The target is a helix-turn-helix domain-containing protein from Endozoicomonas.

Target sequence: MDKPTPGEVIRTYRESRGITLTSMSRVLYCSKSELSLFENNRKPIGKLRRLLWSTIIPEWTPDMLTHEGQKPCNDWQ

Starting antibody Fv, with heavy and light chains each numbered sequentially: VH: QITLKESGPTLVKPTQTLTLTCTVSGFSLTSANVHWIRQPPGKALEWLGVITSRGYTTYNAAFMSRLTITKDNSKNQVVLTMNNMDPVDTATYYCARNEDSADYLDYWGQGTLVTVSS VL: DIQMTQSPSSLSASVGDRVTITCKASQDILDDVAWYQQKPGKAPKLLIYDASNRFTGVPDRFSGSGYGTDFTFTISSLQPEDIATYFCQQYDSYPFTFGQGTKLEIK

This is the structural model for those sequences.
């Protein structure tokens, strides 16, 4: 099936290392409520954030910088 | 209604292993993290560890050599195992939860007193 | 580990009094403080989260404030049912740590 979304990668990185939402939000320069939305695929991660966060989270791959790890919305067609 | 309830032995002999079960209702273990916290008589609460909704564990370094937290999502049970019990481990043991969306502990079990004595 | 230093350790007040309890964190924890009420033999009840937000069903006489390292919990008009121990807790990072508590008694 499927590559994890960028948000799922953040959540796995954080939880596997024993990091709280607050501590991770501080590292990622966002609010803890925004981080929760990103981790649960409720808010898209913008291009600038994906570039910045790829320097912090080594599990992000170059293809995740193109939204490939998030489920695409097909309603536009 | 959200509830958590701790169960297990109330008396344990020194060197024995304590096993406590937290049974939850009113929410899914796949959407919340469950923590174990204890309170020695007349003393401050001590955080023991957490198991996340996805099954990752983090333990307090002071206890991590003796602790294991596991869960069974289908049985709504979270299990604390603590080896090599000592009289100083006498405390009321609680389970508590936070939702995946926030770090604060919103609901706690009633607690179970565990006495470690010969 | 983040130390939570709470004061006073005990407090005696009359019904209707304003009661103030403080917590100081050993490092900046933003607003990641909860305040609990614990009555003898019972589990803690969450009153305040994120330093200043009342949890569901909590009377508005309970309030909290602070950011960074210095936090305050206030009961604006003490009621007889407020006899309890109150304590703060940080959830900025693991391990979660707790203040030693303030035992509140009614004169």

All structures and binding effects here are computed predictions, not measurements.

Q: Is changing light Asp32 to Tyr worth pursuing for binding?

A: No, it is predicted to bind worse than the starting design, which remains the reference. In CDR-L1, Asp32 hydrogen-bonds to target Thr22 and forms a salt bridge with target Lys32. Tyrosine rests against both, and against target Arg26, but makes neither polar interaction. Light Asp31 also loses its salt bridge to that lysine. Added packing seems a poor substitute for negative charge in this basic patch.

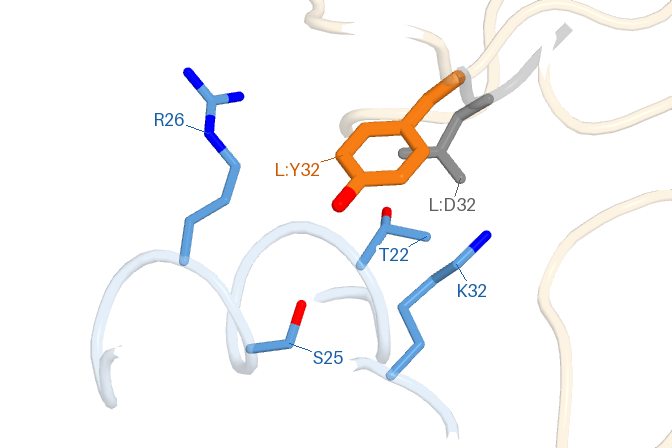
Light Asp32 to Tyr, with the old side chain in gray, the new one in orange, and target Thr22, Arg26 and Lys32 in blue. Dashes in these pictures mark polar contacts in a single prediction; some don't hold up in repeat predictions, and the text doesn't count them.

Q: What does changing heavy Ser53 to Trp and heavy Tyr56 to Leu do to affinity?

A: It sharply reduces predicted affinity. In the reference's CDR-H2, Ser53 hydrogen-bonds to target Arg11, and Tyr56 lies against target Glu15 and Ser16. The new design cannot be placed reliably on the target, so its contacts are unknown. Tryptophan may be too bulky, or leucine may not replace the ring, but the two effects cannot be separated.

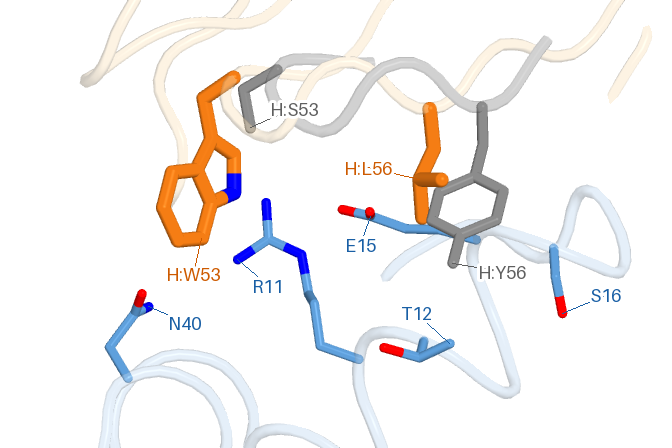
Heavy Ser53 to Trp and Tyr56 to Leu, with target Arg11, Glu15 and Ser16.

Q: Should I worry about binding if I change heavy Arg54 to Leu and heavy Tyr56 to Phe?

A: No, binding is expected to improve, and this design becomes the reference. Heavy Arg54 holds a positive charge close to target Arg11. Leucine keeps that contact without the charge and also reaches target Glu15. Heavy Phe56 retains the ring's contacts with target Glu15 and Ser16 and adds Thr12. Less repulsion and broader packing along this helix could both contribute.

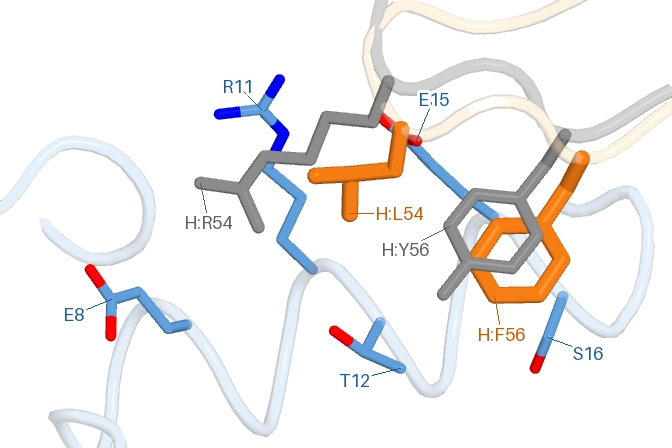
Heavy Arg54 to Leu and Tyr56 to Phe, with target Arg11, Thr12, Glu15 and Ser16.

Q: Suppose I change heavy Leu54 to Arg and heavy Asp100 to Glu. What happens to binding?

A: Predicted binding stays about level, so the reference stands. Arginine again sits near the like charge of target Arg11, but now hydrogen-bonds to target Thr12. In CDR-H3, Glu100 preserves the salt bridge to target Arg11. Since arginine returns here without clear cost, the previous gain cannot simply be credited to its removal.

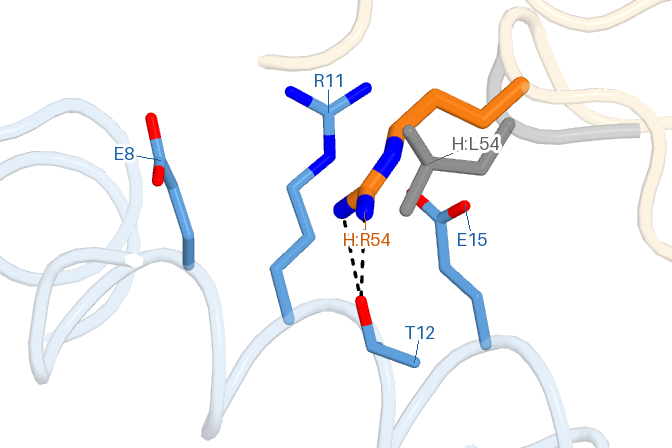
Heavy Leu54 to Arg, with target Arg11, Thr12 and Glu15.

Q: For heavy Asp103 to Gln with light Tyr91 to Ala, what is the direction of any shift in binding?

A: No clear shift is predicted, and neither change is kept. Heavy Asp103, in CDR-H3, touches target Thr20 and Leu21 and hydrogen-bonds to the latter's backbone. Glutamine gives up the Thr20 contact but keeps the bond and adds others to target Thr22. Light Tyr91, in CDR-L3, only grazes the target, as does alanine, which may explain why its ring can go.

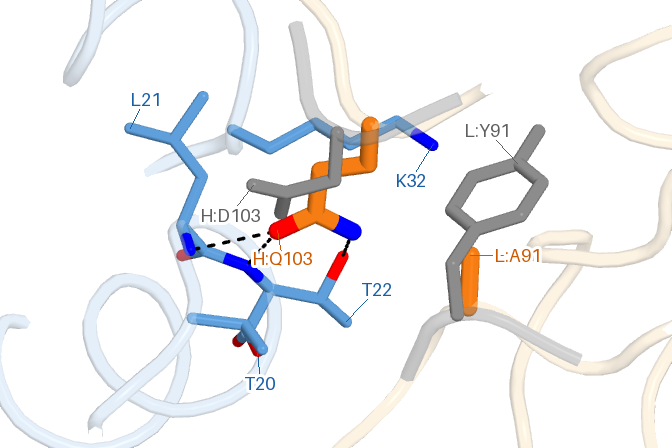
Heavy Asp103 to Gln and light Tyr91 to Ala, with target Thr20, Leu21, Thr22 and Lys32.

Q: If the reference acquires light Asp92 to Glu, which way does binding move?

A: Probably nowhere: modelled binding is about flat, and the reference stays. Either acid at this CDR-L3 position forms a salt bridge with target Arg26, while its backbone hydrogen-bonds to target Thr20 and Ser23. The longer glutamate adds packing and a side-chain bond to Ser23, with no evident benefit.

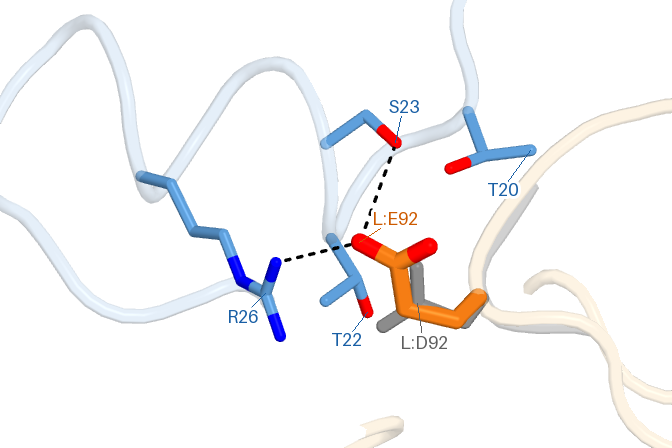
Light Asp92 to Glu, with target Thr20, Thr22, Ser23 and Arg26.

Q: Is heavy Asp103 to Gln with light Asp28 to Ala worth pursuing?

A: Not for binding, which is predicted to be about the same, so neither is kept. Glutamine again touches target Leu21 and hydrogen-bonds to target Thr22. In CDR-L1, Ala28 loses the backbone hydrogen bond that Asp28 makes to target Arg26 and only brushes that residue. Neither negative charge appears essential.

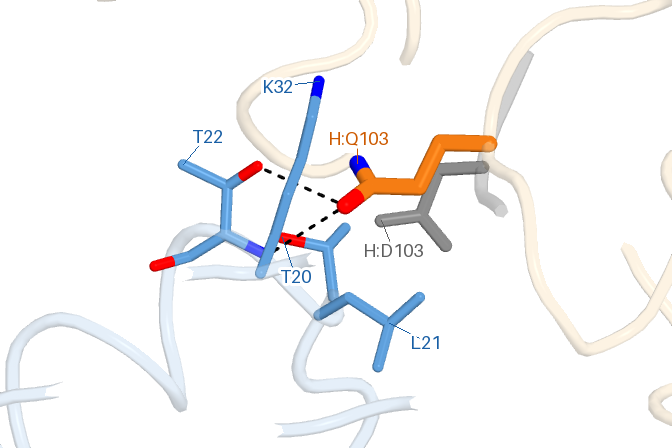
Heavy Asp103 to Gln, with target Thr20, Leu21 and Thr22.

Q: What does light Tyr94 to Val do to affinity?

A: It greatly lowers predicted affinity and is discarded. Tyr94, in CDR-L3, lies against Gly18 and Thr20 in a target loop. With valine, no dependable bound arrangement emerges. A broad ring can cover the backbone exposed at a glycine, and the short, branched valine probably cannot reach it.

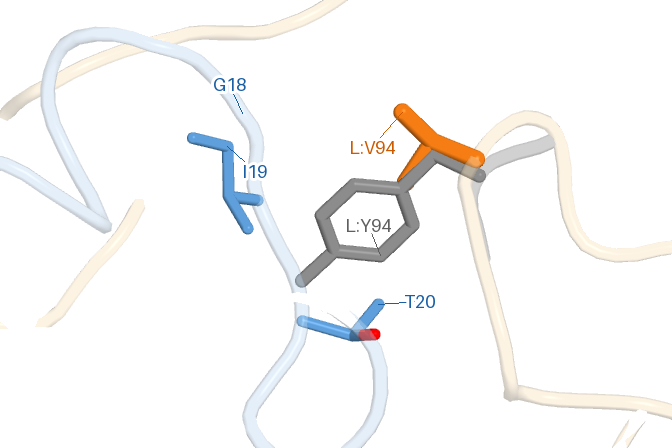
Light Tyr94 to Val, with target Gly18, Ile19 and Thr20.

Q: Should I worry about binding if I change light Leu30 to Ile and light Asp92 to Gln?

A: No, computed binding hardly moves, and the reference is unchanged. In CDR-L1, Ile30 leans on target Arg26 as leucine does. Light Gln92 loses the salt bridge to that arginine but keeps its backbone bonds to target Thr20 and Ser23. Those bonds may matter more than the charge, although new heavy-chain bonds to target Glu15 could mask a loss.

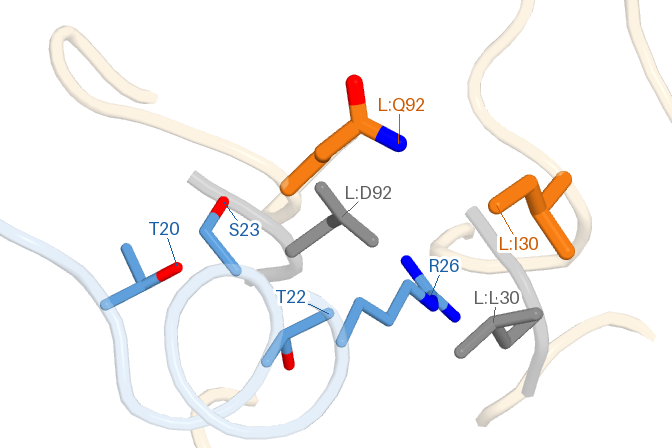
Light Leu30 to Ile and Asp92 to Gln, with target Thr20, Ser23 and Arg26.

Q: Suppose I change heavy Ser53 to Thr and light Leu30 to Phe. What happens to binding?

A: Predicted binding increases, and both changes enter the reference. Threonine keeps serine's hydrogen bond to target Arg11 and adds one to target Glu15. Neighboring heavy Leu54 gains contact with target Thr12 and a backbone bond to Glu15, though some contacts elsewhere lapse. Light Phe30 still meets target Arg26, where an aromatic face could suit the flat, charged group. Either change, or both, may be responsible.

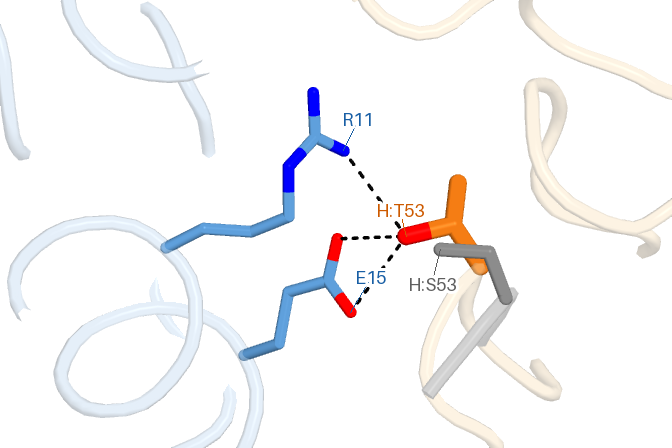
Heavy Ser53 to Thr, with target Arg11 and Glu15.

Q: For heavy Phe56 to Asn with heavy Asp103 to Ser, what is the direction of any shift in binding?

A: Steeply downward in the prediction, so both are dropped. Asparagine hydrogen-bonds to target Glu15 but loses the ring's contacts with target Thr12 and Ser16, while heavy Thr53 and Leu54 lose their bonds to Glu15. Serine bonds to target Thr22 but lacks aspartate's packing and its hold on the target backbone. The smaller side chains plausibly leave both patches poorly covered, though their shares of the loss are unknown.

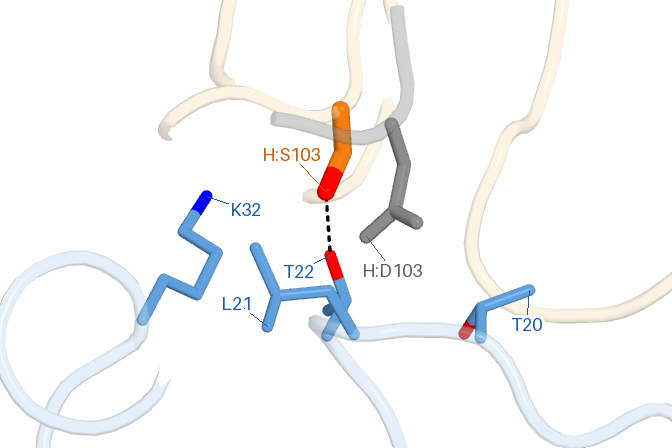
Heavy Asp103 to Ser, with target Thr20, Leu21 and Thr22.

Q: If the reference acquires heavy Asp100 to Leu and light Asp50 to Asn, which way does binding move?

A: Downward, by prediction, and the reference holds. Heavy Asp100 forms a salt bridge with target Arg11 and a hydrogen bond with target Asn40; leucine touches the arginine but can make neither. In CDR-L2, Asn50 turns a salt bridge with target Lys32 into a hydrogen bond. Lost charge pairing is a likely cause, and CDR-H2 also sheds bonds to target Glu15.

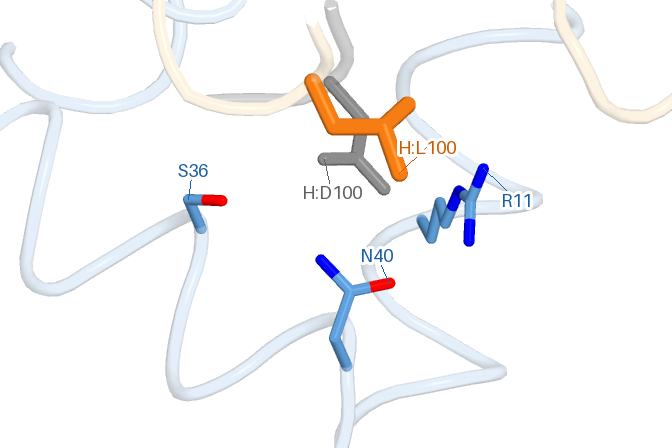
Heavy Asp100 to Leu, with target Arg11, Ser36 and Asn40.

Q: Is heavy Ser101 to Trp worth pursuing?

A: Not for binding, which is modelled as essentially unchanged, so serine stays. Both residues at this CDR-H3 position merely skim target Leu21 and Ser36. The large ring apparently finds no pocket to fill and causes no serious clash.

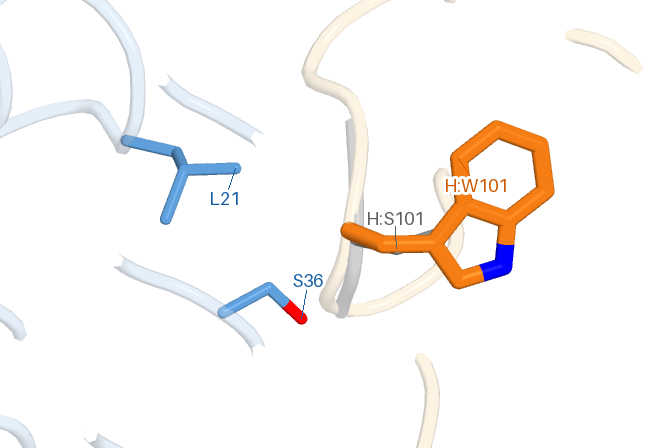
Heavy Ser101 to Trp, with target Leu21 and Ser36.

Q: What does changing heavy Asp100 to Ile and light Phe30 to Arg do to affinity?

A: It reduces predicted affinity, and neither is kept. Isoleucine touches target Arg11 but forfeits the salt bridge, along with bonds to target Ser36 and Asn40. Light Arg30 hydrogen-bonds to the backbone of target Thr22 but brings positive charge beside target Arg26. CDR-H2 again loses bonds to target Glu15. Both changes plausibly worsen the charge match, though neither is tested alone.

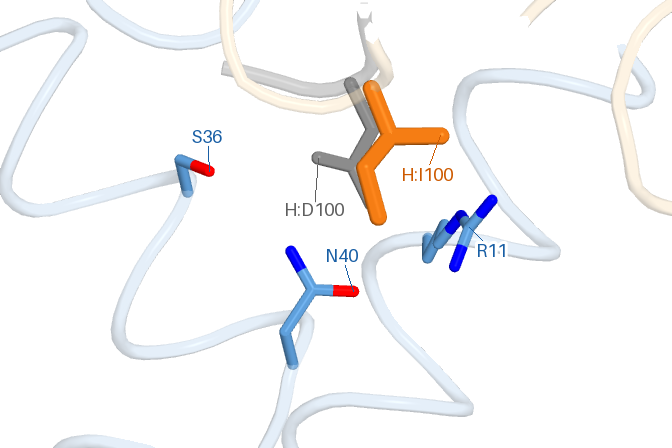
Heavy Asp100 to Ile, with target Arg11, Ser36 and Asn40.

Q: Should I worry about binding if I change heavy Thr52 to His?

A: No, it is predicted to enhance binding and joins the reference. In CDR-H2, His52 stays against target Glu15 but gives up threonine's hydrogen bond to it. Heavy Thr53 meanwhile gains a backbone bond to Glu15 and loses its bond to target Arg11. The loop may settle more favorably around the glutamate, but this exchange does not clearly explain the gain.

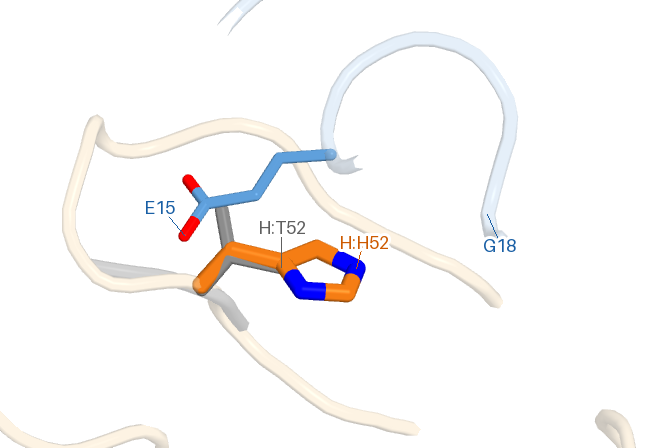
Heavy Thr52 to His, with target Glu15 and Gly18.

The best design overall combines heavy Thr52 to His, Ser53 to Thr, Arg54 to Leu and Tyr56 to Phe with light Leu30 to Phe. It is predicted to bind far better than the start, with a confidently modelled interface.

Final sequence: VH: QITLKESGPTLVKPTQTLTLTCTVSGFSLTSANVHWIRQPPGKALEWLGVIHTLGFTTYNAAFMSRLTITKDNSKNQVVLTMNNMDPVDTATYYCARNEDSADYLDYWGQGTLVTVSS VL: DIQMTQSPSSLSASVGDRVTITCKASQDIFDDVAWYQQKPGKAPKLLIYDASNRFTGVPDRFSGSGYGTDFTFTISSLQPEDIATYFCQQYDSYPFTFGQGTKLEIK

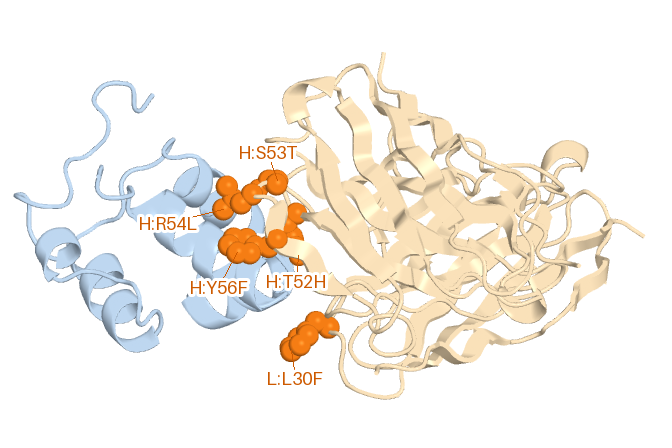
The whole final complex, with the target in pale blue, the binder in pale orange, and side chains that differ from the start as orange spheres.

Along the target helix from Arg11 to Ser16, the predictions favor a closely packed heavy CDR-H2: histidine at 52, a small hydroxyl side chain at 53, leucine at 54 and an aromatic ring at 56. Only the histidine's benefit is isolated. They also favor acids facing the target's basic residues, with heavy Asp100 (or Glu) at Arg11, and light Asp32 and Asp50 at the Arg26 and Lys32 patch. Light Tyr94 covers target Gly18 and Thr20, a hydrophobic light residue 30 meets target Arg26, and Asp or Gln at heavy 103 holds the target backbone around Leu21 and Thr22. Light 92 keeps its backbone bonds as Asp, Glu or Gln.

The predictions argue most directly against valine at light 94 and tyrosine at light 32. Paired changes also caution against great bulk at heavy 53, losing the ring at heavy 56, a hydrophobic residue at heavy 100, serine at heavy 103, neutralizing light 50 and positive charge at light 30.